User: Which surface of protein CSUB_C1660, from the TACK group, does this minibinder cover?

Target: MQLVQLARRAVETFLETGNLEKAPAADWLMEKRGVFVSIYTYPDKELRGCIGYPLPTLPLGEATVRAAVASAVEDPRFPPLSPDELPHVVFEVSVLSKPVEIDVSNRKSLPDLVEVGVDGLIIETPLGSGLLLPQVPVEYGWNAEEFLSHLCIKAGLNPTYWLHGKMRLLKFTADVFAEERPGARFLLRGLSRENVDTLGCLRHRAWACHALLRGC

Starting binder: DLEEMIRRFRRLARKALENGEAIFMGDDEDDAVILVIRPGLRSEDGRPLSREEQIEVFARRFRAIIEEERRR

In silico complex, binder last:
């Protein structure tokens, strides 16, 4: 069973019965992972809901089921998904690696410990927490310093907080599983793979290209 | 309606904090996270915030995000 199939079925079951489906007991679904479920309209690809459990505290299968249902019916930005909408949406499941703590003892060297295009970041402070996925700095064209500063902003902190504030900083990677069309096979999109450089930059970027994922 | 969205947000945030869970809410642009809800917030002077105080902090952040999007 593919994660996107599990996510879709979890929402179908919940909309039909009001109950959360119990995830299958397969070994790979029992590994504790952070999970992010996105729902988009099809074919327009507009966001329809997106809730996640970023920390690896739940088994992957359970986390996927809960995040899918939360994205469908608990995202306050959107009305609860109706059964009539299911043929007109696509699911995307992002699985986060176990976060690794970054040594923050040398603040001026922190940008050297972060790889743009590979790492997502989590900041934890007494004043707030923030998370940015690996693709975010790539899309905005940020360097590692800008990435760290925007992470602080997402946590409700000053952009320079990472230079002096009390914090834990963690990095992770993400694998994305997405439906091509409603109920169809997923396409694997990794952000930790070699990529075609735009201008001869270092090849630390993942690529996500439909043609590449089709086994060209 | 914004006020209904805020009420629904408060319900989500309360549920997460009662369960001791962190949750995040994603954006449609590049899977950016626009808000992380987690327990353990403190005031600037280091005092632990109550659950209701934390919900209010998160609700203010959510409102600001939604209001910024609506100005477009």
């Amino acid at each position: 069973m593919q994660l996107v199939q599990l996510a879709r079925r979890a929402v179908e079951t919940f909309l039909e019965t009001g109950n959360l489906e119990k995830a299958p007991a397969a070994d790979w679904l029992m590994e504790k992972r952070g999970v992010f479920v996105s729902i988009y309209t099809y074919p327009d690809k507009e966001l329809r809901g997106c809730i996640g459990y970023p920390l690896p505290t739940l088994p992957l299968g359970e986390a996927t089921v809960r995040a899918a249902v939360a994205s469908a019916v608990e995202d306050p930005r959107f009305p609860p998904l109706s059964p009539d909408e299911l043929p007109h949406v696509v699911f995307e499941v992002s699985v986060l690696s176990k976060p690794v703590e970054i040594d923050v003892s040398n603040r001026k060297s922190l940008p050297d410990l972060v790889e743009v295009g590979v790492d997502g970041l989590i900041i934890e402070t007494p004043l707030g927490s923030g998370l940015l996925l690996p693709q975010v700095p790539v899309e905005y064209g940020w360097n590692a310093e800008e990435f760290l500063s925007h992470l602080c902003i997402k946590a409700g902190l000053n952009p320079t907080y990472w230079l002096h504030g009390k914090m834990r900083l963690l990095k992770f990677t993400a694998d994305v599983f997405a439906e091509e069309r409603p109920g169809a096979r997923f396409l694997l999109r990794g952000l930790s793979r070699e990529n075609v450089d735009t201008l001869g930059c270092l090849r630390h970027r993942a690529w996500a290209c439909h043609a590449l994922l089709r086994g060209c | 309606d914004l006020e209904e969205m805020i009420r629904r947000f408060r319900r989500l945030a309360r549920k997460a904090l009662e369960n001791g869970e962190a949750i995040f809410m994603g954006d449609d642009e590049d899977d950016a996270v626009i808000l992380v809800i987690r327990p353990g917030l403190r005031s600037e002077d280091g005092r632990p915030l109550s659950r209701e105080e934390q919900i209010e902090v998160f609700a203010r952040r959510f409102r600001a995000i939604i209001e910024e999007e609506r100005r477009r």

Model: It covers the target strand around C50 and G52, the loop carrying P76 and R77, and the stretch from E124 to L131. All structures and outcomes here are computational predictions, with none measured in a laboratory.

User: What do the binder substitutions S43L and E44M do? Both original residues graze target L127.

Model: The mutant is inferior by the score to the starting design. M44 packs against L127, while L43 finds no steady partner. These contacts leave the decline unexplained.

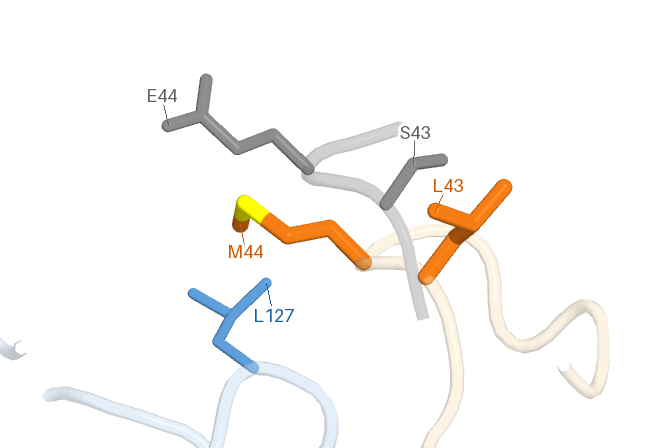
S43L and E44M near L127, with old side chains gray, new ones orange and target residues blue. The close-ups each come from a single predicted structure, whose polar contacts are dashed; the text goes by what most predictions agree on, which may be fewer bonds.

User: And M5P, F24W and D31V? On the target, M5 touches R77, F24 lies against F36, G52 and P54, and D31 hydrogen-bonds to Y40 and Q135.

Model: By the score, this is far inferior, with no reliable binding pose. Proline may disrupt the first helix, or tryptophan may crowd the interface.

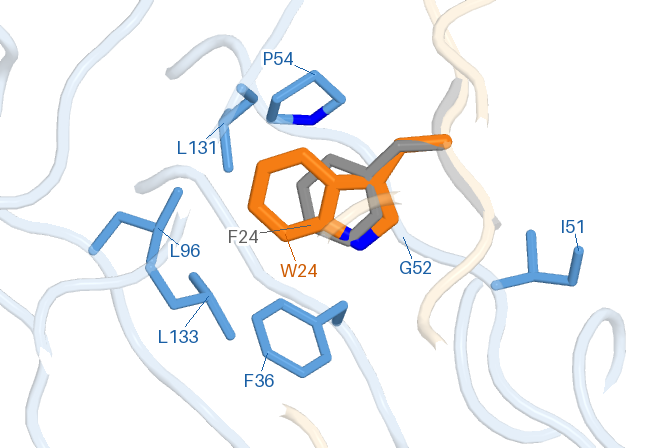
F24W beside target F36, G52 and P54.

User: What about D27S and I34R? D27 brushes target L47 and R77, and I34 rests on R77.

Model: The pair is inferior by the score. S27 changes little, but R34 has no stable contact, plausibly because target R77 repels another positive charge.

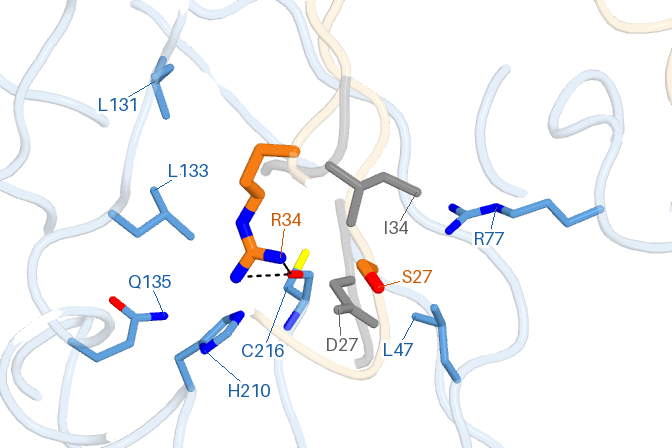
D27S and I34R near target L47 and R77.

User: Consider K15Y, I23L and I66V. K15 forms a salt bridge with target E74, I23 touches Y53, and I66 touches R77.

Model: This mutant is inferior by the score. L23 keeps Y53, but Y15 forfeits the bridge and the shorter V66 loses R77. Either loss could matter.

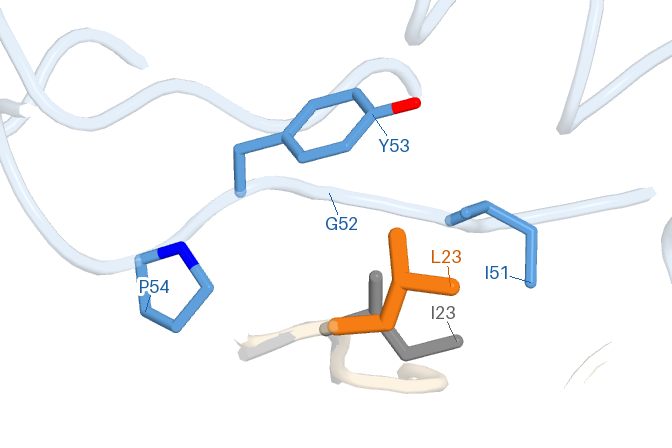
I23L beside target Y53.

User: What if R8I and K15L accompany I66V? R8 hydrogen-bonds to the target backbone at V73, D75, P76 and F78.

Model: The result is far inferior by the score, and its placement is uncertain. Hydrocarbon side chains can supply neither R8's hydrogen bonds nor K15's charge, a likely cost.

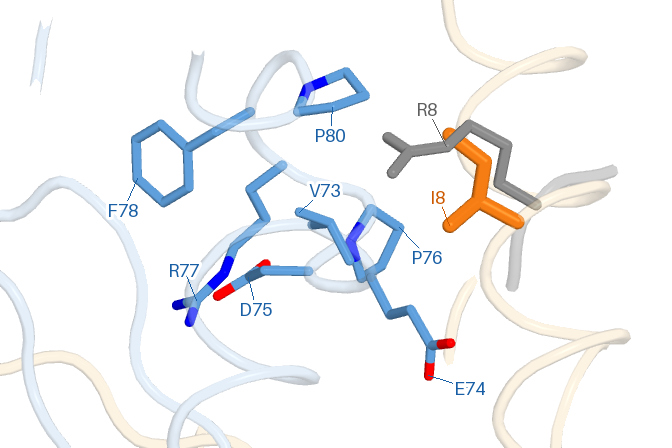
R8I near target V73, D75, P76 and F78.

User: How do K15R and F24H fare, at the E74 bridge and the F36 contact?

Model: They are inferior by the score. R15 retains the bridge and H24 still meets target F36 and P54, but binder A22 leaves P54 and L55. The nearby packing may be disturbed.

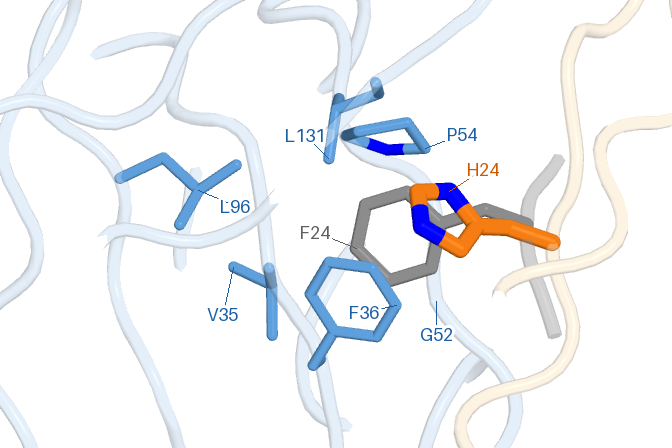
F24H near target F36, P54 and L131.

User: And F9L, G26P and D30G? F9 touches target P76, G26 makes backbone hydrogen bonds to C50 and R77, and D30 sits near the similarly charged E139.

Model: Together they are inferior by the score. L9 keeps P76, but proline has no backbone NH, and the C50 bond disappears. Binder R8 also loses most of its hydrogen bonds. These losses probably outweigh a new bridge from binder E29 to target R214.

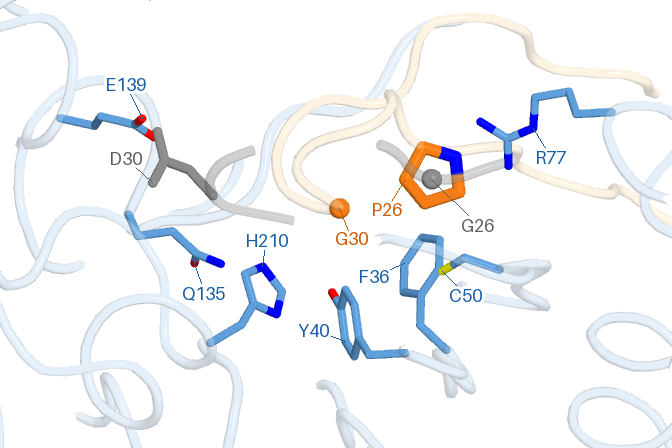
G26P and D30G near target C50, R77 and E139.

User: What about F9L with R42F? R42 packs on target P126 and shares a backbone hydrogen bond with it.

Model: This mutant is superior by the score and becomes the running best, carrying both substitutions forward. L9 and F42 keep their predecessors' contacts. An aromatic ring may suit P126, but the contacts do not explain the gain.

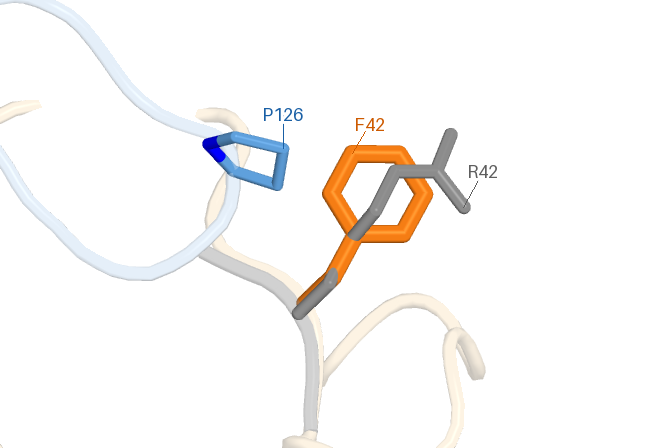
R42F beside target P126.

User: From there, what do M5K, M25L and R61Y do? M5 touches target R77, M25 lies on I51, P76 and R77, and R61 skims A155 and G156.

Model: They are far inferior by the score, yielding no dependable pose. Lysine beside target R77 could be repelled, though the other substitutions may contribute.

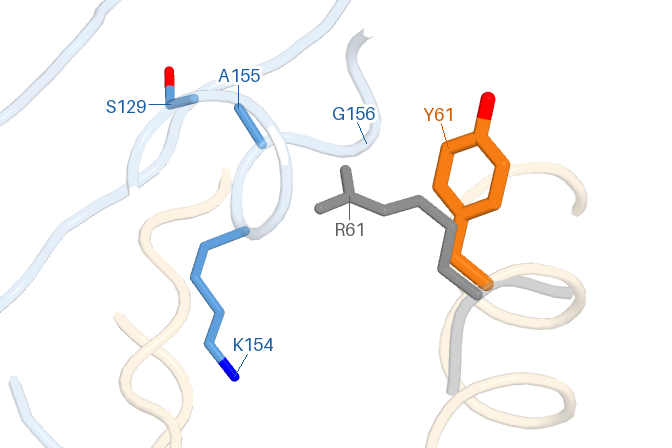
R61Y near target A155 and G156, overlaid on the earlier design's pose.

User: And L12N, G26A and V33T? L12 grazes target I51, E74 and P76, G26 pairs with C50, and V33 touches L131.

Model: By the score, the mutant is far inferior. N12 and T33 gain hydrogen bonds to the backbones of target E74 and L131, yet A26 loses the C50 bond. As proline loses it too, this strand pairing may need glycine.

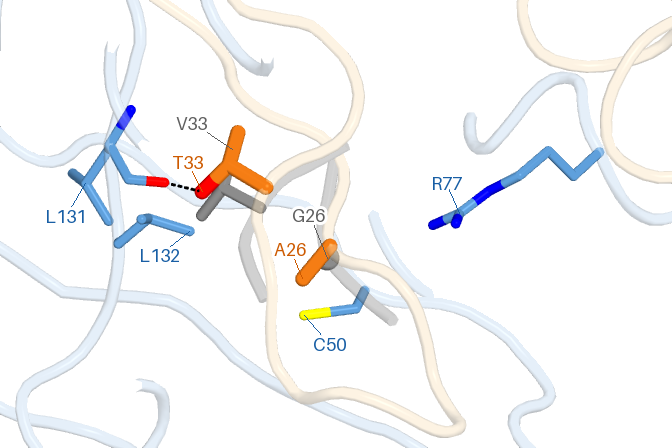
G26A and V33T near target C50, R77 and L131.

User: What of E21L and D30S? E21 forms a salt bridge with target R66, and D30 now hydrogen-bonds to Y140.

Model: The combination is inferior by the score. L21 packs on target Y53 and S30 on Y140, which apparently cannot make up for the lost polar bonds.

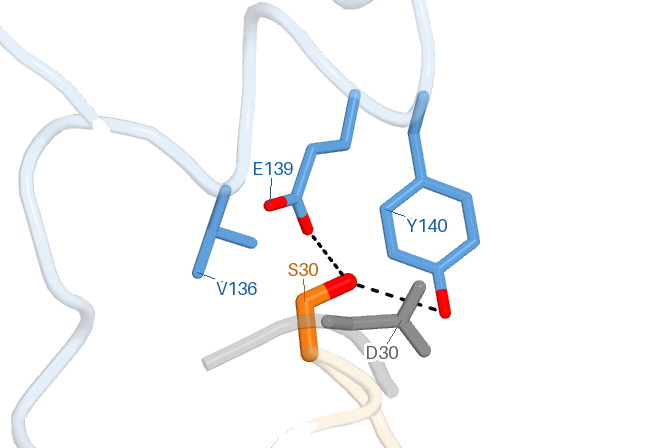
D30S near target E139 and Y140.

User: How about K15Q and E21Y, at the bridges to target E74 and R66?

Model: This is far inferior by the score. Q15 hardly reaches E74, and Y21 settles on Y53. Losing both charge pairs probably accounts for the drop.

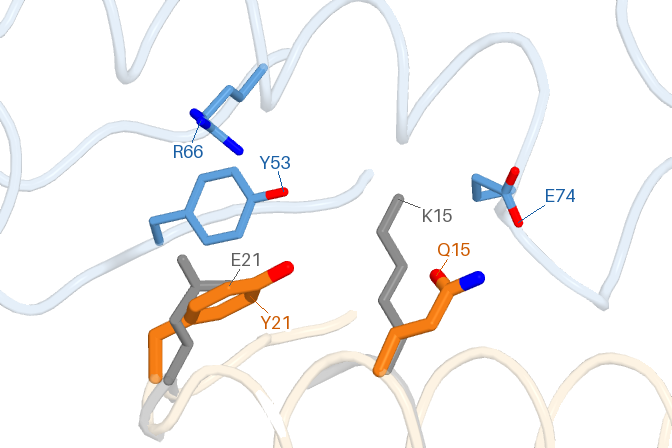
K15Q and E21Y near target Y53, R66 and E74.

User: And F24G, I34F and V36I? F24 covers target F36, G52, P54 and L131, I34 touches R77, and V36 touches S129 and G130.

Model: The mutant is superior by the score and takes over as the running best with all three. G24 keeps only its backbone bond to target G52, F34 stays on R77, and I36 adds L131. Binder V33 gains target F36, and binder D30 bridges to K154. Removing the ring at 24 may let neighbors settle closer, though no substitution is tested alone.

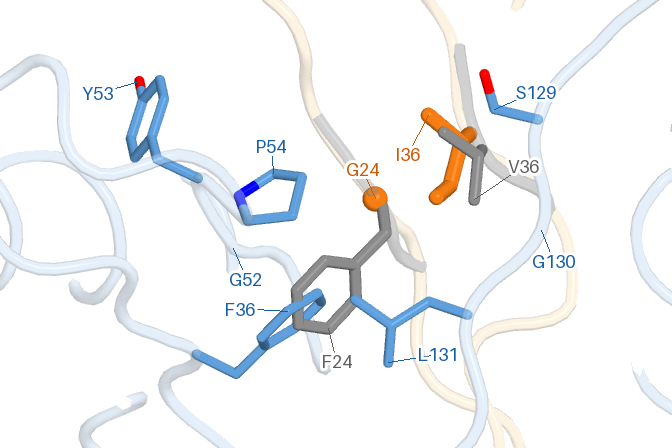
F24G and V36I near target F36, G52 and L131.

User: What about E21R and R38H? E21 pairs with target R66, and R38 hydrogen-bonds to S129 and the T125 backbone.

Model: They are inferior by the score. The binder shifts, H38 bonds to target E124 instead, and the K154 bridge goes. R21 sits near target R66, so repulsion is a plausible cause.

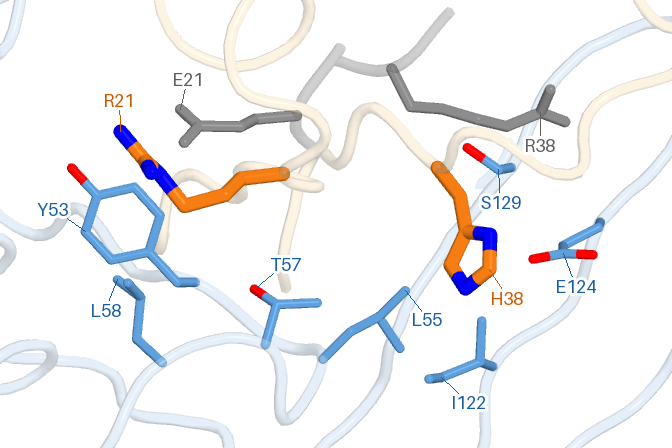
E21R and R38H near target Y53, L55 and E124.

User: Consider M5Q, N19E and I66Q. M5 and I66 rest on target R77, while N19 brushes R66.

Model: This mutant is far inferior by the score and has no trustworthy pose. Polar glutamines may pack poorly around target R77.

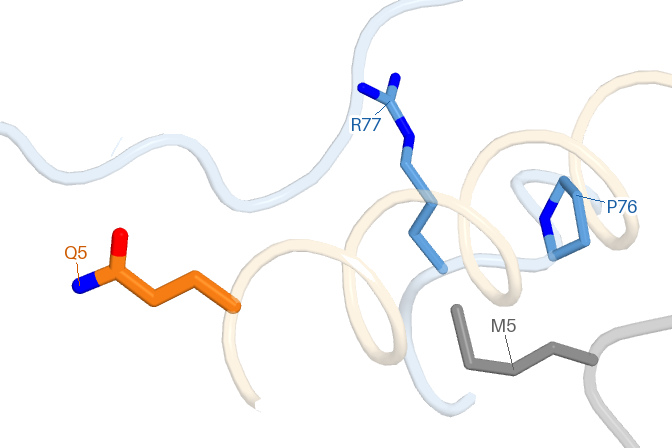
M5Q near target P76 and R77, overlaid on the earlier design's pose.

User: And just M5Q and I66Q, at those R77 contacts?

Model: That too is far inferior by the score, with the pose unresolved. The decline therefore does not require N19E, suggesting that at least one of these positions needs a hydrophobic side chain.

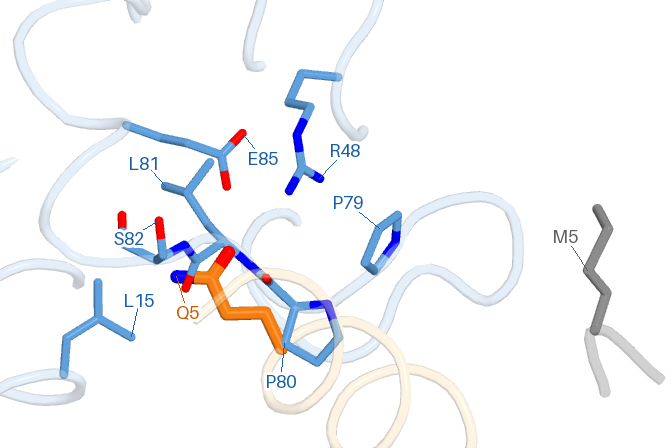
M5Q near target P79 and P80, overlaid on the earlier design's pose.

User: What do M5L, D28Y and R38S do? M5 touches target R77, D28 touches L47, and R38 bonds to T125 and S129.

Model: By the score, they are inferior. The binder shifts, with L5 only grazing target P76, Y28 on R77 and S38 bonding to E124. The K154 bridge is lost, as with H38, so arginine's reach may help hold the pose.

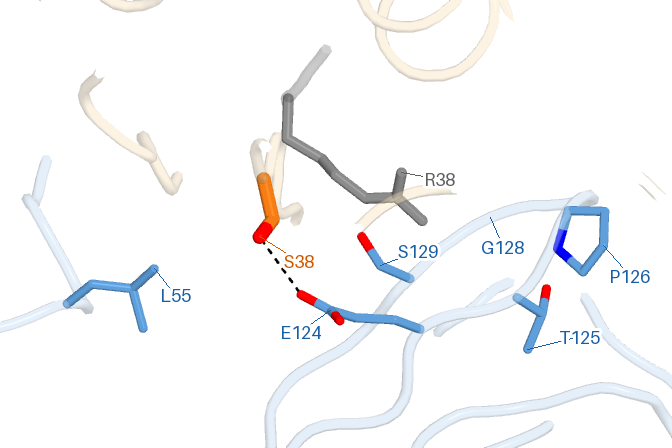
R38S near target E124, T125 and S129.

User: Which design is best overall, and what does this target want?

Model: The best carries F9L, F24G, I34F, V36I and R42F. It is far superior by the score to the start, with a confidently predicted interface.

Final binder: DLEEMIRRLRRLARKALENGEAIGMGDDEDDAVFLIIRPGLFSEDGRPLSREEQIEVFARRFRAIIEEERRR

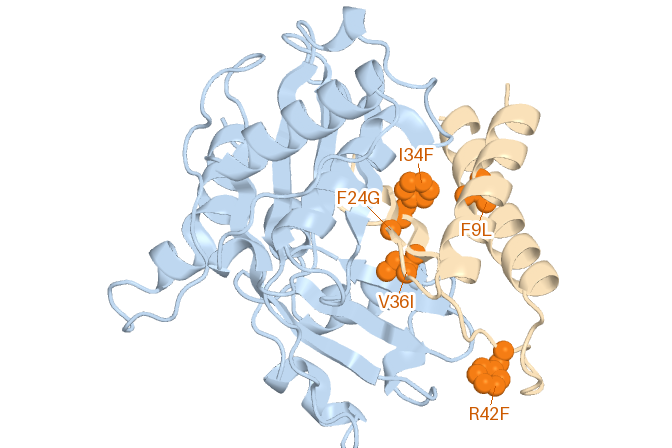
The final complex, with target pale blue, binder pale orange and substituted side chains as orange spheres.

Since the substitutions come in groups, individual preferences are inferences. The predictions favor hydrophobic binder residues around target P76 and R77, namely M5, L9, M25, F34, F62 and I66, with R8 bonding to that loop's backbone. They favor binder glycines at 24 and 26 pairing with target G52 and C50, nonpolar V33 and I36 on target L131, and F42 on target P126.

Among polar contacts, they favor binder K15 opposite target E74, binder E21 opposite target R66, binder D30 opposite target K154, and binder R38 reaching target T125 and S129. They disfavor positive charges beside target R77 or R66, glutamines at binder positions 5 and 66 together, a side chain at 26, and trading salt bridges for packing on target Y53.